Client: My target is a DUF2487 family protein from Bacillaceae: MEWTAKDIQLYKESKEYIDTVVVPLVPVSLGADIEEAVQKGEFVSALTREIERQYKGRILLVPSFTYLQENREEQLEHLQLWTSSFMREGMKHIVYVTSDFDWKKESDLQGMLFWLPALPLEQLNSKSRQEVLQSQVNEMMKIVIFEWEKAE

The starting 66-residue minibinder is: SDEEEERRLTAAAEHVIAQIFFVKLEMGELAETSTEKEKRRRSRRLRALLGELNALFDQIEEVRSR

Predicted complex (target, then binder):
């Protein structure tokens, strides 16, 4: 399920099947690290769109959690509020996806945090880009599928 | 055969993908302790691997179109 008016009508009819939310974590900076922030955001966005495309029947992809890179630590409490809200609405699994290494240090997030190094997708042709994304979807979804099967 | 060639190219591409992610992990983990020369060397290696991956998938597409 994508975050669109059309898909949300289907979501409302399918809440018992859509039990997993994917939250992309996207850094913003206009400073010296702008190129890295853009690359991280582009990679996470491409990866999470591909995850949603392959798992439409169970995954809801929400809008990115967007944060200033310089204030990342201060955003943990805000992200925990997203988690609490989604759990109250019946989500059984929360999946955070980031290319920002500093999120790996956070131990207080409920859910599954996936950190992946961002690749410069602009340097890959369309076939290479697709295969790289597919490889990472496969690795991440092995863990997510294990958690899905464990909750049965 | 075309099937054998495609399997060989696919295995090579998988190996290159693994090397790309390993280089990116090194760039992240070693950034604070690396000289500028070491950083440039890793960047050049990454660009070469990305180019190699693109070339491998061009060859795979060519084999598939036979």
């Amino acid at each position: 399920m994508e975050w669109t008016a059309k898909d949300i009508q289907l979501y409302k009819e399918s809440k018992e099947y859509i039990d997993t939310v994917v939250v992309p974590l996207v850094p913003v900076s206009l400073g010296a690290d702008i190129e890295e922030a853009v690359q991280k955001g582009e990679f996470v966005s491409a990866l999470t769109r591909e995850i949603e495309r392959q798992y439409k029947g169970r995954i809801l992809l929400v809008p990115s959690f967007t944060y200033l890179q310089e204030n990342r630590e201060e955003q943990l409490e805000h992200l925990q509020l997203w988690t609490s809200s989604f759990m109250r609405e019946g989500m059984k699994h929360i999946v955070y996806v980031t290319s920002d290494f500093d999120w790996k240090k956070e131990s207080d997030l409920q859910g599954m945090l996936f950190w992946l190094p961002a690749l410069p997708l602009e340097q890959l042709n369309s076939k290479s880009r697709q295969e790289v994304l597919q490889s990472q979807v496969n690795e991440m979804m092995k863990i997510v599928i294990f958690e899905w099967e464990k909750a049965e | 055969s075309d099937e054998e060639e495609e399997r060989r190219l696919t295995a090579a591409a998988e190996h290159v993908i693994a090397q790309i992610f390993f280089v990116k992990l090194e760039m992240g983990e070693l950034a604070e302790t690396s000289t500028e020369k070491e950083k440039r060397r890793r960047s050049r290696r990454l660009r070469a691997l990305l180019g190699e991956l693109n070339a491998l998938f061009d060859q795979i597409e060519e084999v598939r179109s036979r």

How does it sit?

Consultant: Two binder helices meet a target loop and its surroundings. On the first, I20, F21, K24 and L25 together cover target W115, P117, L119, V132 and Q136. On the second, L50, L53, N54, F57 and E61 follow the target from P120 to E131. All structures and binding effects here are model predictions, not experimental findings.

Client: Binder F57 rests against target S128 and E131. If we introduce F57M, should we expect improvement?

Consultant: Yes, expect a large one, making this the parent sequence. M57 keeps both contacts and adds target K127, while binder I17 reaches target E131. Flexible methionine probably fits this helix better than a rigid ring.

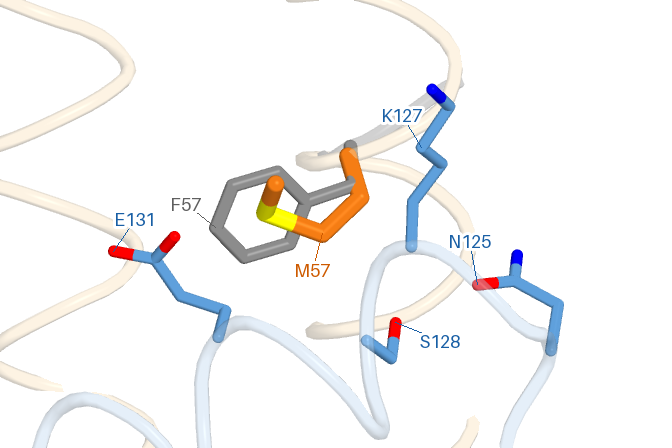
F57M, with the old side chain gray, the new one orange, and target N125, K127, S128 and E131 blue. In every panel, a dashed line is a polar contact in that particular model; only those that persist from model to model count as bonds in the text.

Client: Binder L25 touches target W115 and P117, while N54 hydrogen-bonds to target Q123, N125 and S128. Could L25F with N54H boost predicted binding?

Consultant: No, it is predicted to reduce binding sharply. No reliable bound structure emerges. Histidine may disrupt asparagine's hydrogen bonds, but either substitution could be responsible.

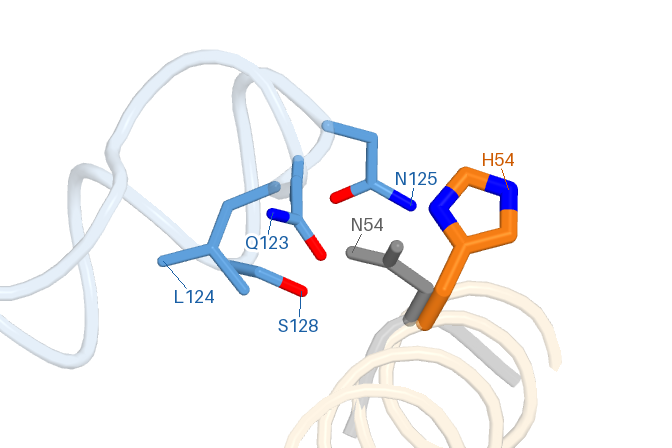
N54H, overlaid on the parent's pose, beside target Q123, N125 and S128.

Client: Binder I20 lies against target L119. Would I20Y be preferred over the parent sequence?

Consultant: No, the parent is predicted to bind better. Y20 still meets L119, but binder F21 trades target F43, L119 and V132 for W115. The bulkier ring seems to unseat its neighbor, outweighing new contacts from binder E14 and I17 to target S135.

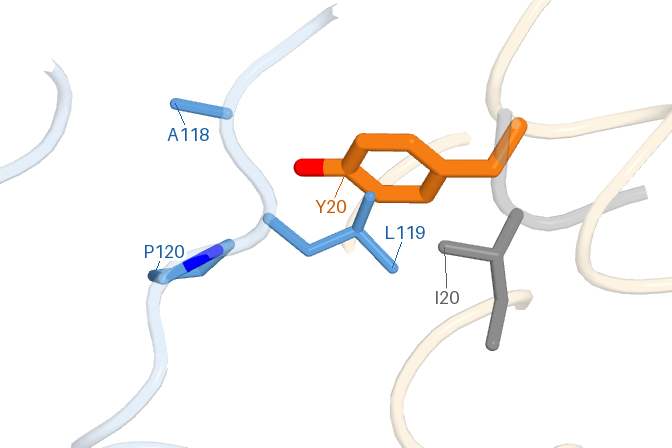
I20Y beside target A118, L119 and P120.

Client: If we introduce L25R, replacing the leucine on target W115 and P117, should the binder improve?

Consultant: No, expect no meaningful change, so the parent stays. R25 loses P117 but keeps W115, where its hydrocarbon stem may stand in for leucine.

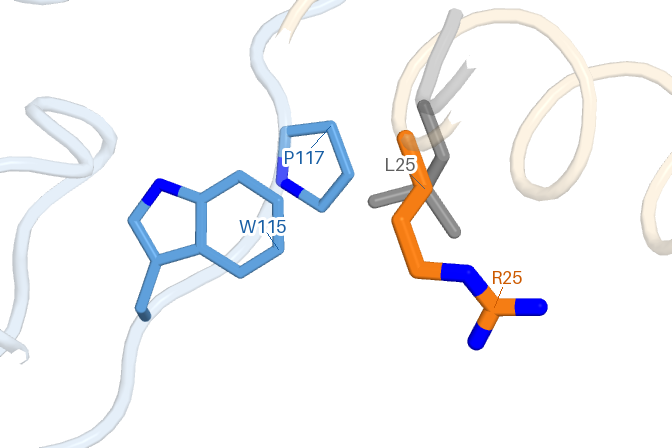
L25R beside target W115 and P117.

Client: Binder I17 contacts target E131 and V132, and N54 bonds to the target loop's backbone. Could I17A with N54E strengthen modelled binding?

Consultant: No, binding is expected to fall steeply, and the binder cannot be placed with confidence. Alanine may sacrifice packing, while glutamate's side chain cannot donate hydrogen bonds as asparagine's does. Their effects cannot be separated.

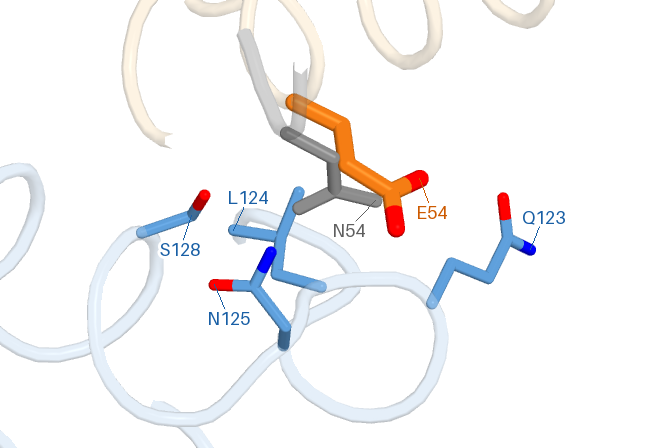
N54E beside target Q123, N125 and S128.

Client: Binder K24 touches target P117 and L119 and hydrogen-bonds to Q39 and the A118 backbone. Binder L50 nestles against target P120, Q123 and L124. Would K24H with L50E be preferred?

Consultant: No, the parent is predicted to bind far better. This design has no dependable pose. Putting a charge against proline and leucine may be costly, though histidine could contribute too.

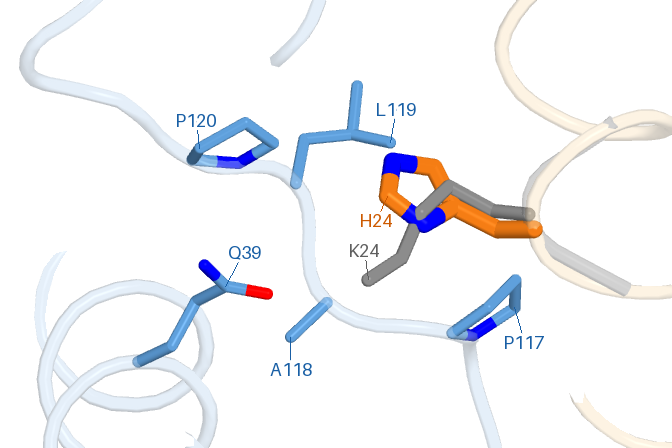
K24H, overlaid on the parent's pose, near target Q39, P117, A118 and L119.

Client: Binder N54 bonds to target Q123, N125 and S128, and M57 lies along target K127, S128 and E131. Should we expect improvement from N54Q with M57N?

Consultant: No, expect a large decline, with the binding arrangement left uncertain. Glutamine's extra carbon may misplace the amide, and short, polar asparagine may lose methionine's packing.

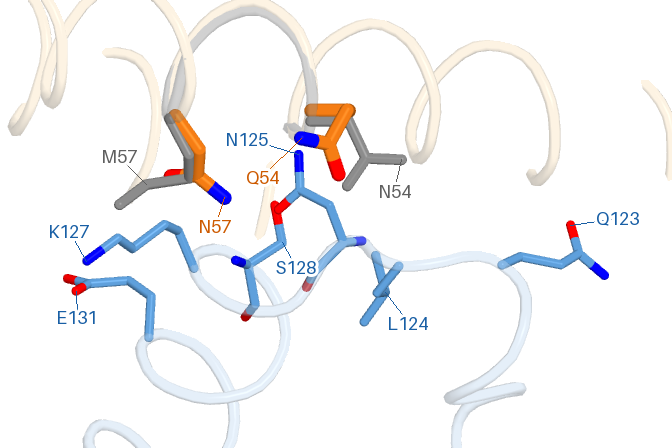
N54Q and M57N, overlaid on the parent's pose, near target Q123, N125, K127, S128 and E131.

Client: Binder T10 has no stable target contact, while K24 meets target Q39, P117, A118 and L119. Could T10R with K24A boost predicted binding?

Consultant: Yes, it is expected to, and both substitutions enter the parent sequence. R10 forms a salt bridge with target E131, and A24 keeps only P117. Binder E29 gains target F101 and W115, although binder I17 loses target V132 and binder E32 nears the similarly charged target D102. The gain could reflect the charge pair, closer seating around alanine, or both.

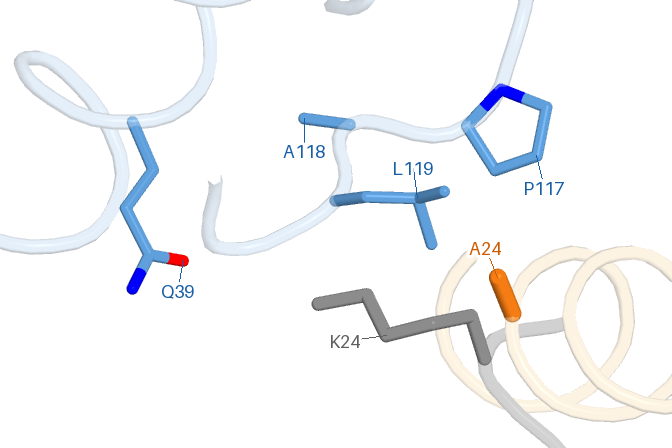
K24A beside target Q39, P117, A118 and L119.

Client: Binder I17 now touches target E131, and N54 retains its bonds to the target loop. Would I17K with N54L be preferred?

Consultant: No, predictions strongly favor the parent, and give no trustworthy pose for this design. Leucine is about asparagine's size but lacks its hydrogen-bonding amide, a plausible cause, though lysine may also hurt.

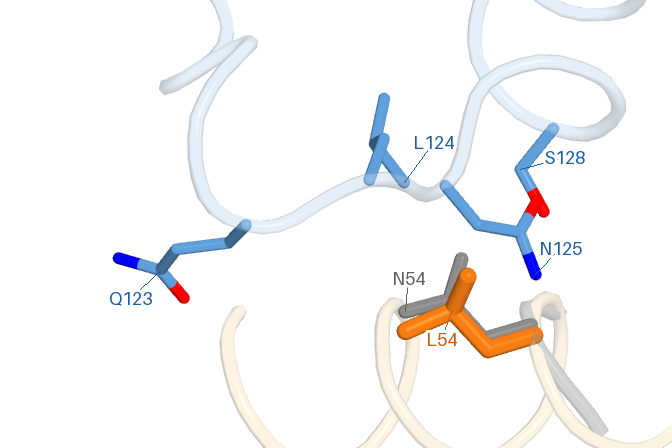
N54L, overlaid on the parent's pose, beside target Q123, N125 and S128.

Client: Binder L50 sits on target P120, Q123 and L124. If we introduce L50T, should we expect improvement?

Consultant: No, expect about the same binding, so leucine stays. T50 loses P120, keeps the other two and hydrogen-bonds to Q123. That bond may offset the losses, which include binder I20's contact with target L119 and binder N54's backbone bond to target N125.

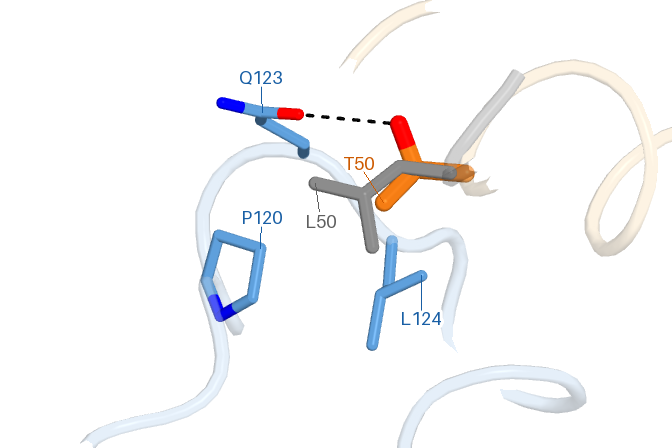
L50T beside target P120, Q123 and L124.

Client: Could L50Y, replacing that same leucine, raise the computed affinity?

Consultant: No, it is predicted to lower affinity greatly. Y50 keeps leucine's partners and bonds to the target P120 backbone. However, binder L53 loses its backbone bond to target S128, and binder N54 loses its contact with target L124 and its backbone bond to N125. The large ring probably pushes the helix out of position.

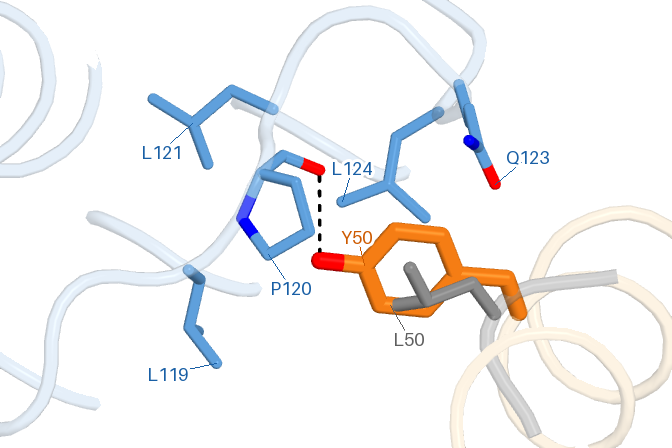
L50Y beside target P120, Q123 and L124.

Client: Binder L25 touches target W115 and P117, while G28 only grazes target F101 and W115. Would L25R with G28A be preferred?

Consultant: Yes, it is predicted to bind better and becomes the parent sequence. Both new residues rest on W115, though R25 nears positively charged target K104. Binder E29 loses W115, and binder N54 loses its backbone bond to target S128. Since L25R alone is neutral in an earlier parent, alanine probably supplies the gain, adding a methyl against tryptophan and steadying the helix.

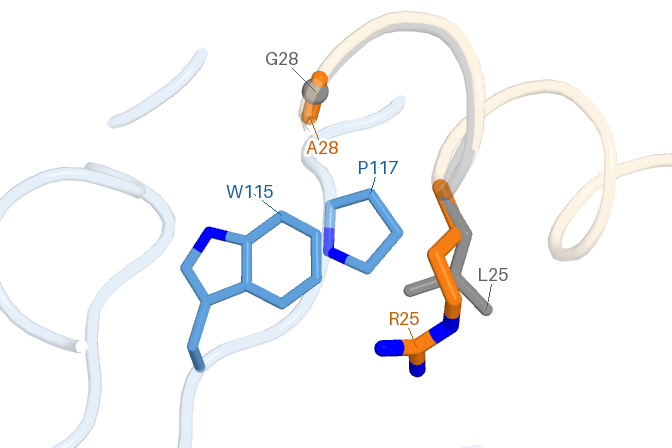
L25R and G28A beside target W115 and P117.

Client: Binder F21 contacts target F43, L119, V132 and Q136, and L50 covers target P120, Q123 and L124. Should F21Y with L50Y improve the binder?

Consultant: No, expect a steep decline. Y21 keeps only Q136, suggesting its hydroxyl suits this nonpolar patch poorly. Y50 again bonds to P120, and binder N54 loses its backbone bond to target N125. L50Y is very damaging alone, so F21Y's share is unclear.

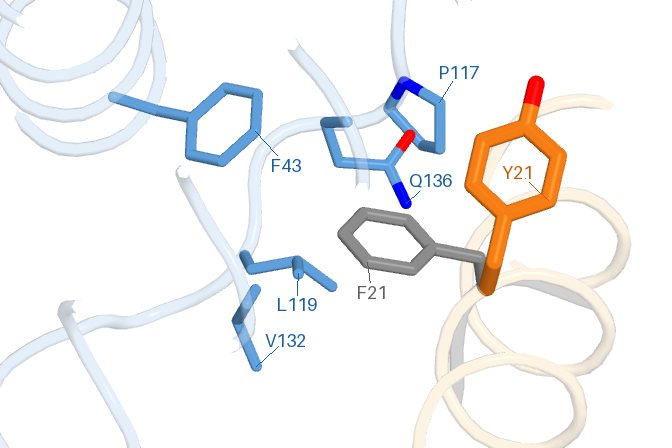
F21Y among target F43, L119, V132 and Q136.

Client: Binder E29 leans on target F101. Could E29F boost modelled binding?

Consultant: No, binding is expected to stay level, and the parent stands. F29 still meets F101, binder N54 regains its backbone bond to target S128, and binder R25 moves clear of target K104. These contacts don't explain the lack of benefit.

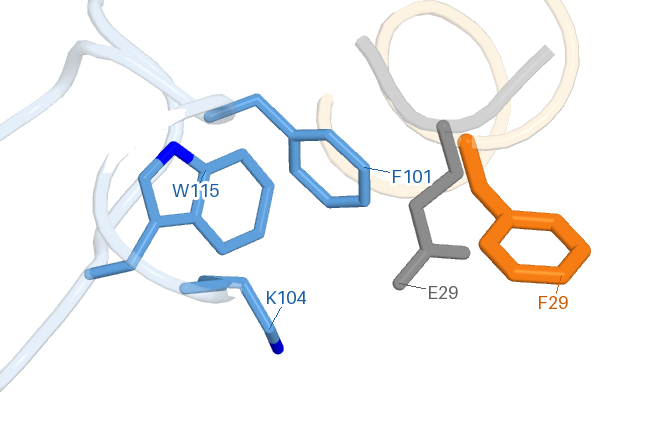
E29F beside target F101, K104 and W115.

Client: Binder L53 touches target S128, and M57 spans target K127, S128 and E131. Would L53I with M57W be preferred?

Consultant: No, the parent is expected to bind better. Those contacts persist, I53 adds a backbone bond to S128, and binder I17 regains target V132, so the contacts leave the decline unexplained. Tryptophan's bulk or isoleucine's weaker helix preference might matter.

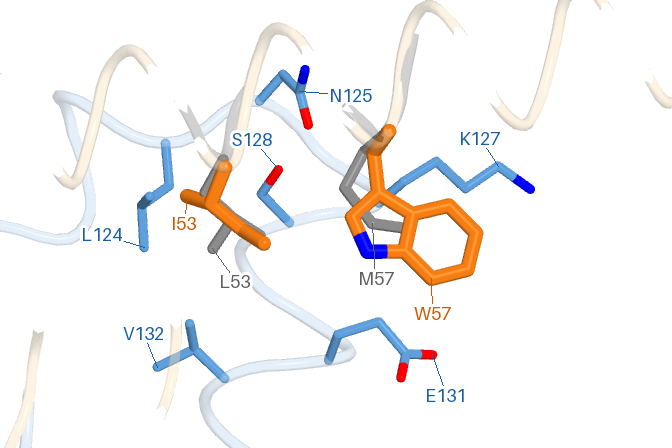
L53I and M57W near target K127, S128, E131 and V132.

Client: Binder R25 lies on target W115 near K104, while binder R47 just brushes target Q123. If we introduce R25K with R47E, should we expect improvement?

Consultant: No, expect little difference, so neither is kept. K25 touches target W115 and P117, and E47 remains at the fringe of Q123. Lysine's stem probably serves as arginine's does, and binder position 47 seems peripheral.

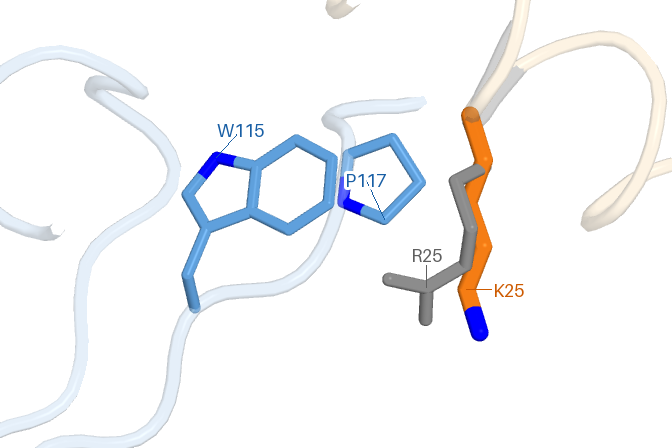
R25K beside target W115 and P117.

Client: Which design ranks highest overall?

Consultant: The one carrying T10R, K24A, L25R, G28A and F57M, which has a confidently modelled interface and is predicted to bind far better than the start: SDEEEERRLRAAAEHVIAQIFFVAREMAELAETSTEKEKRRRSRRLRALLGELNALMDQIEEVRSR

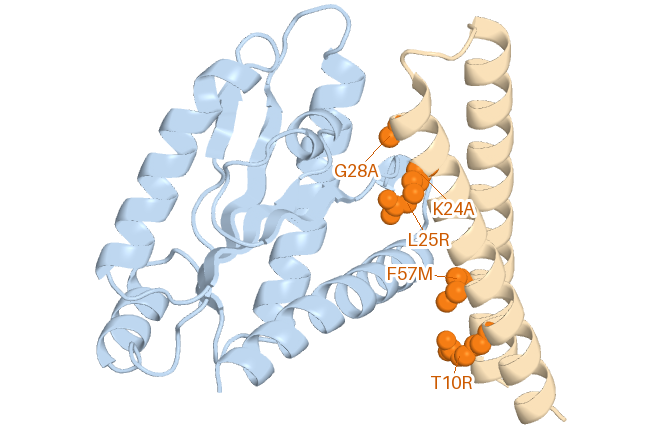
The final complex, with the target pale blue, the binder pale orange and side chains that differ from the start as orange spheres.

Client: What does this target want from a binder?

Consultant: On the binder's second helix, predictions favor flexible methionine at 57 against target K127, S128 and E131, and leucine or threonine at 50. They also favor keeping N54 bonded to target Q123, N125 and S128. Every design replacing it fares far worse, though each carries another substitution.

On the first helix, they favor nonpolar I20 and F21 around target L119, and probably alanine at 28 against target W115. Binder position 25 accepts leucine, arginine or lysine, and 29 accepts glutamate or phenylalanine. Binder R10 and A24 help as a pair, although the R10 salt bridge is not among the final design's contacts. The predictions discourage tyrosine at binder positions 20 and 50 and, less certainly, a charge at 50, a hydroxyl at 21 or tryptophan at 57.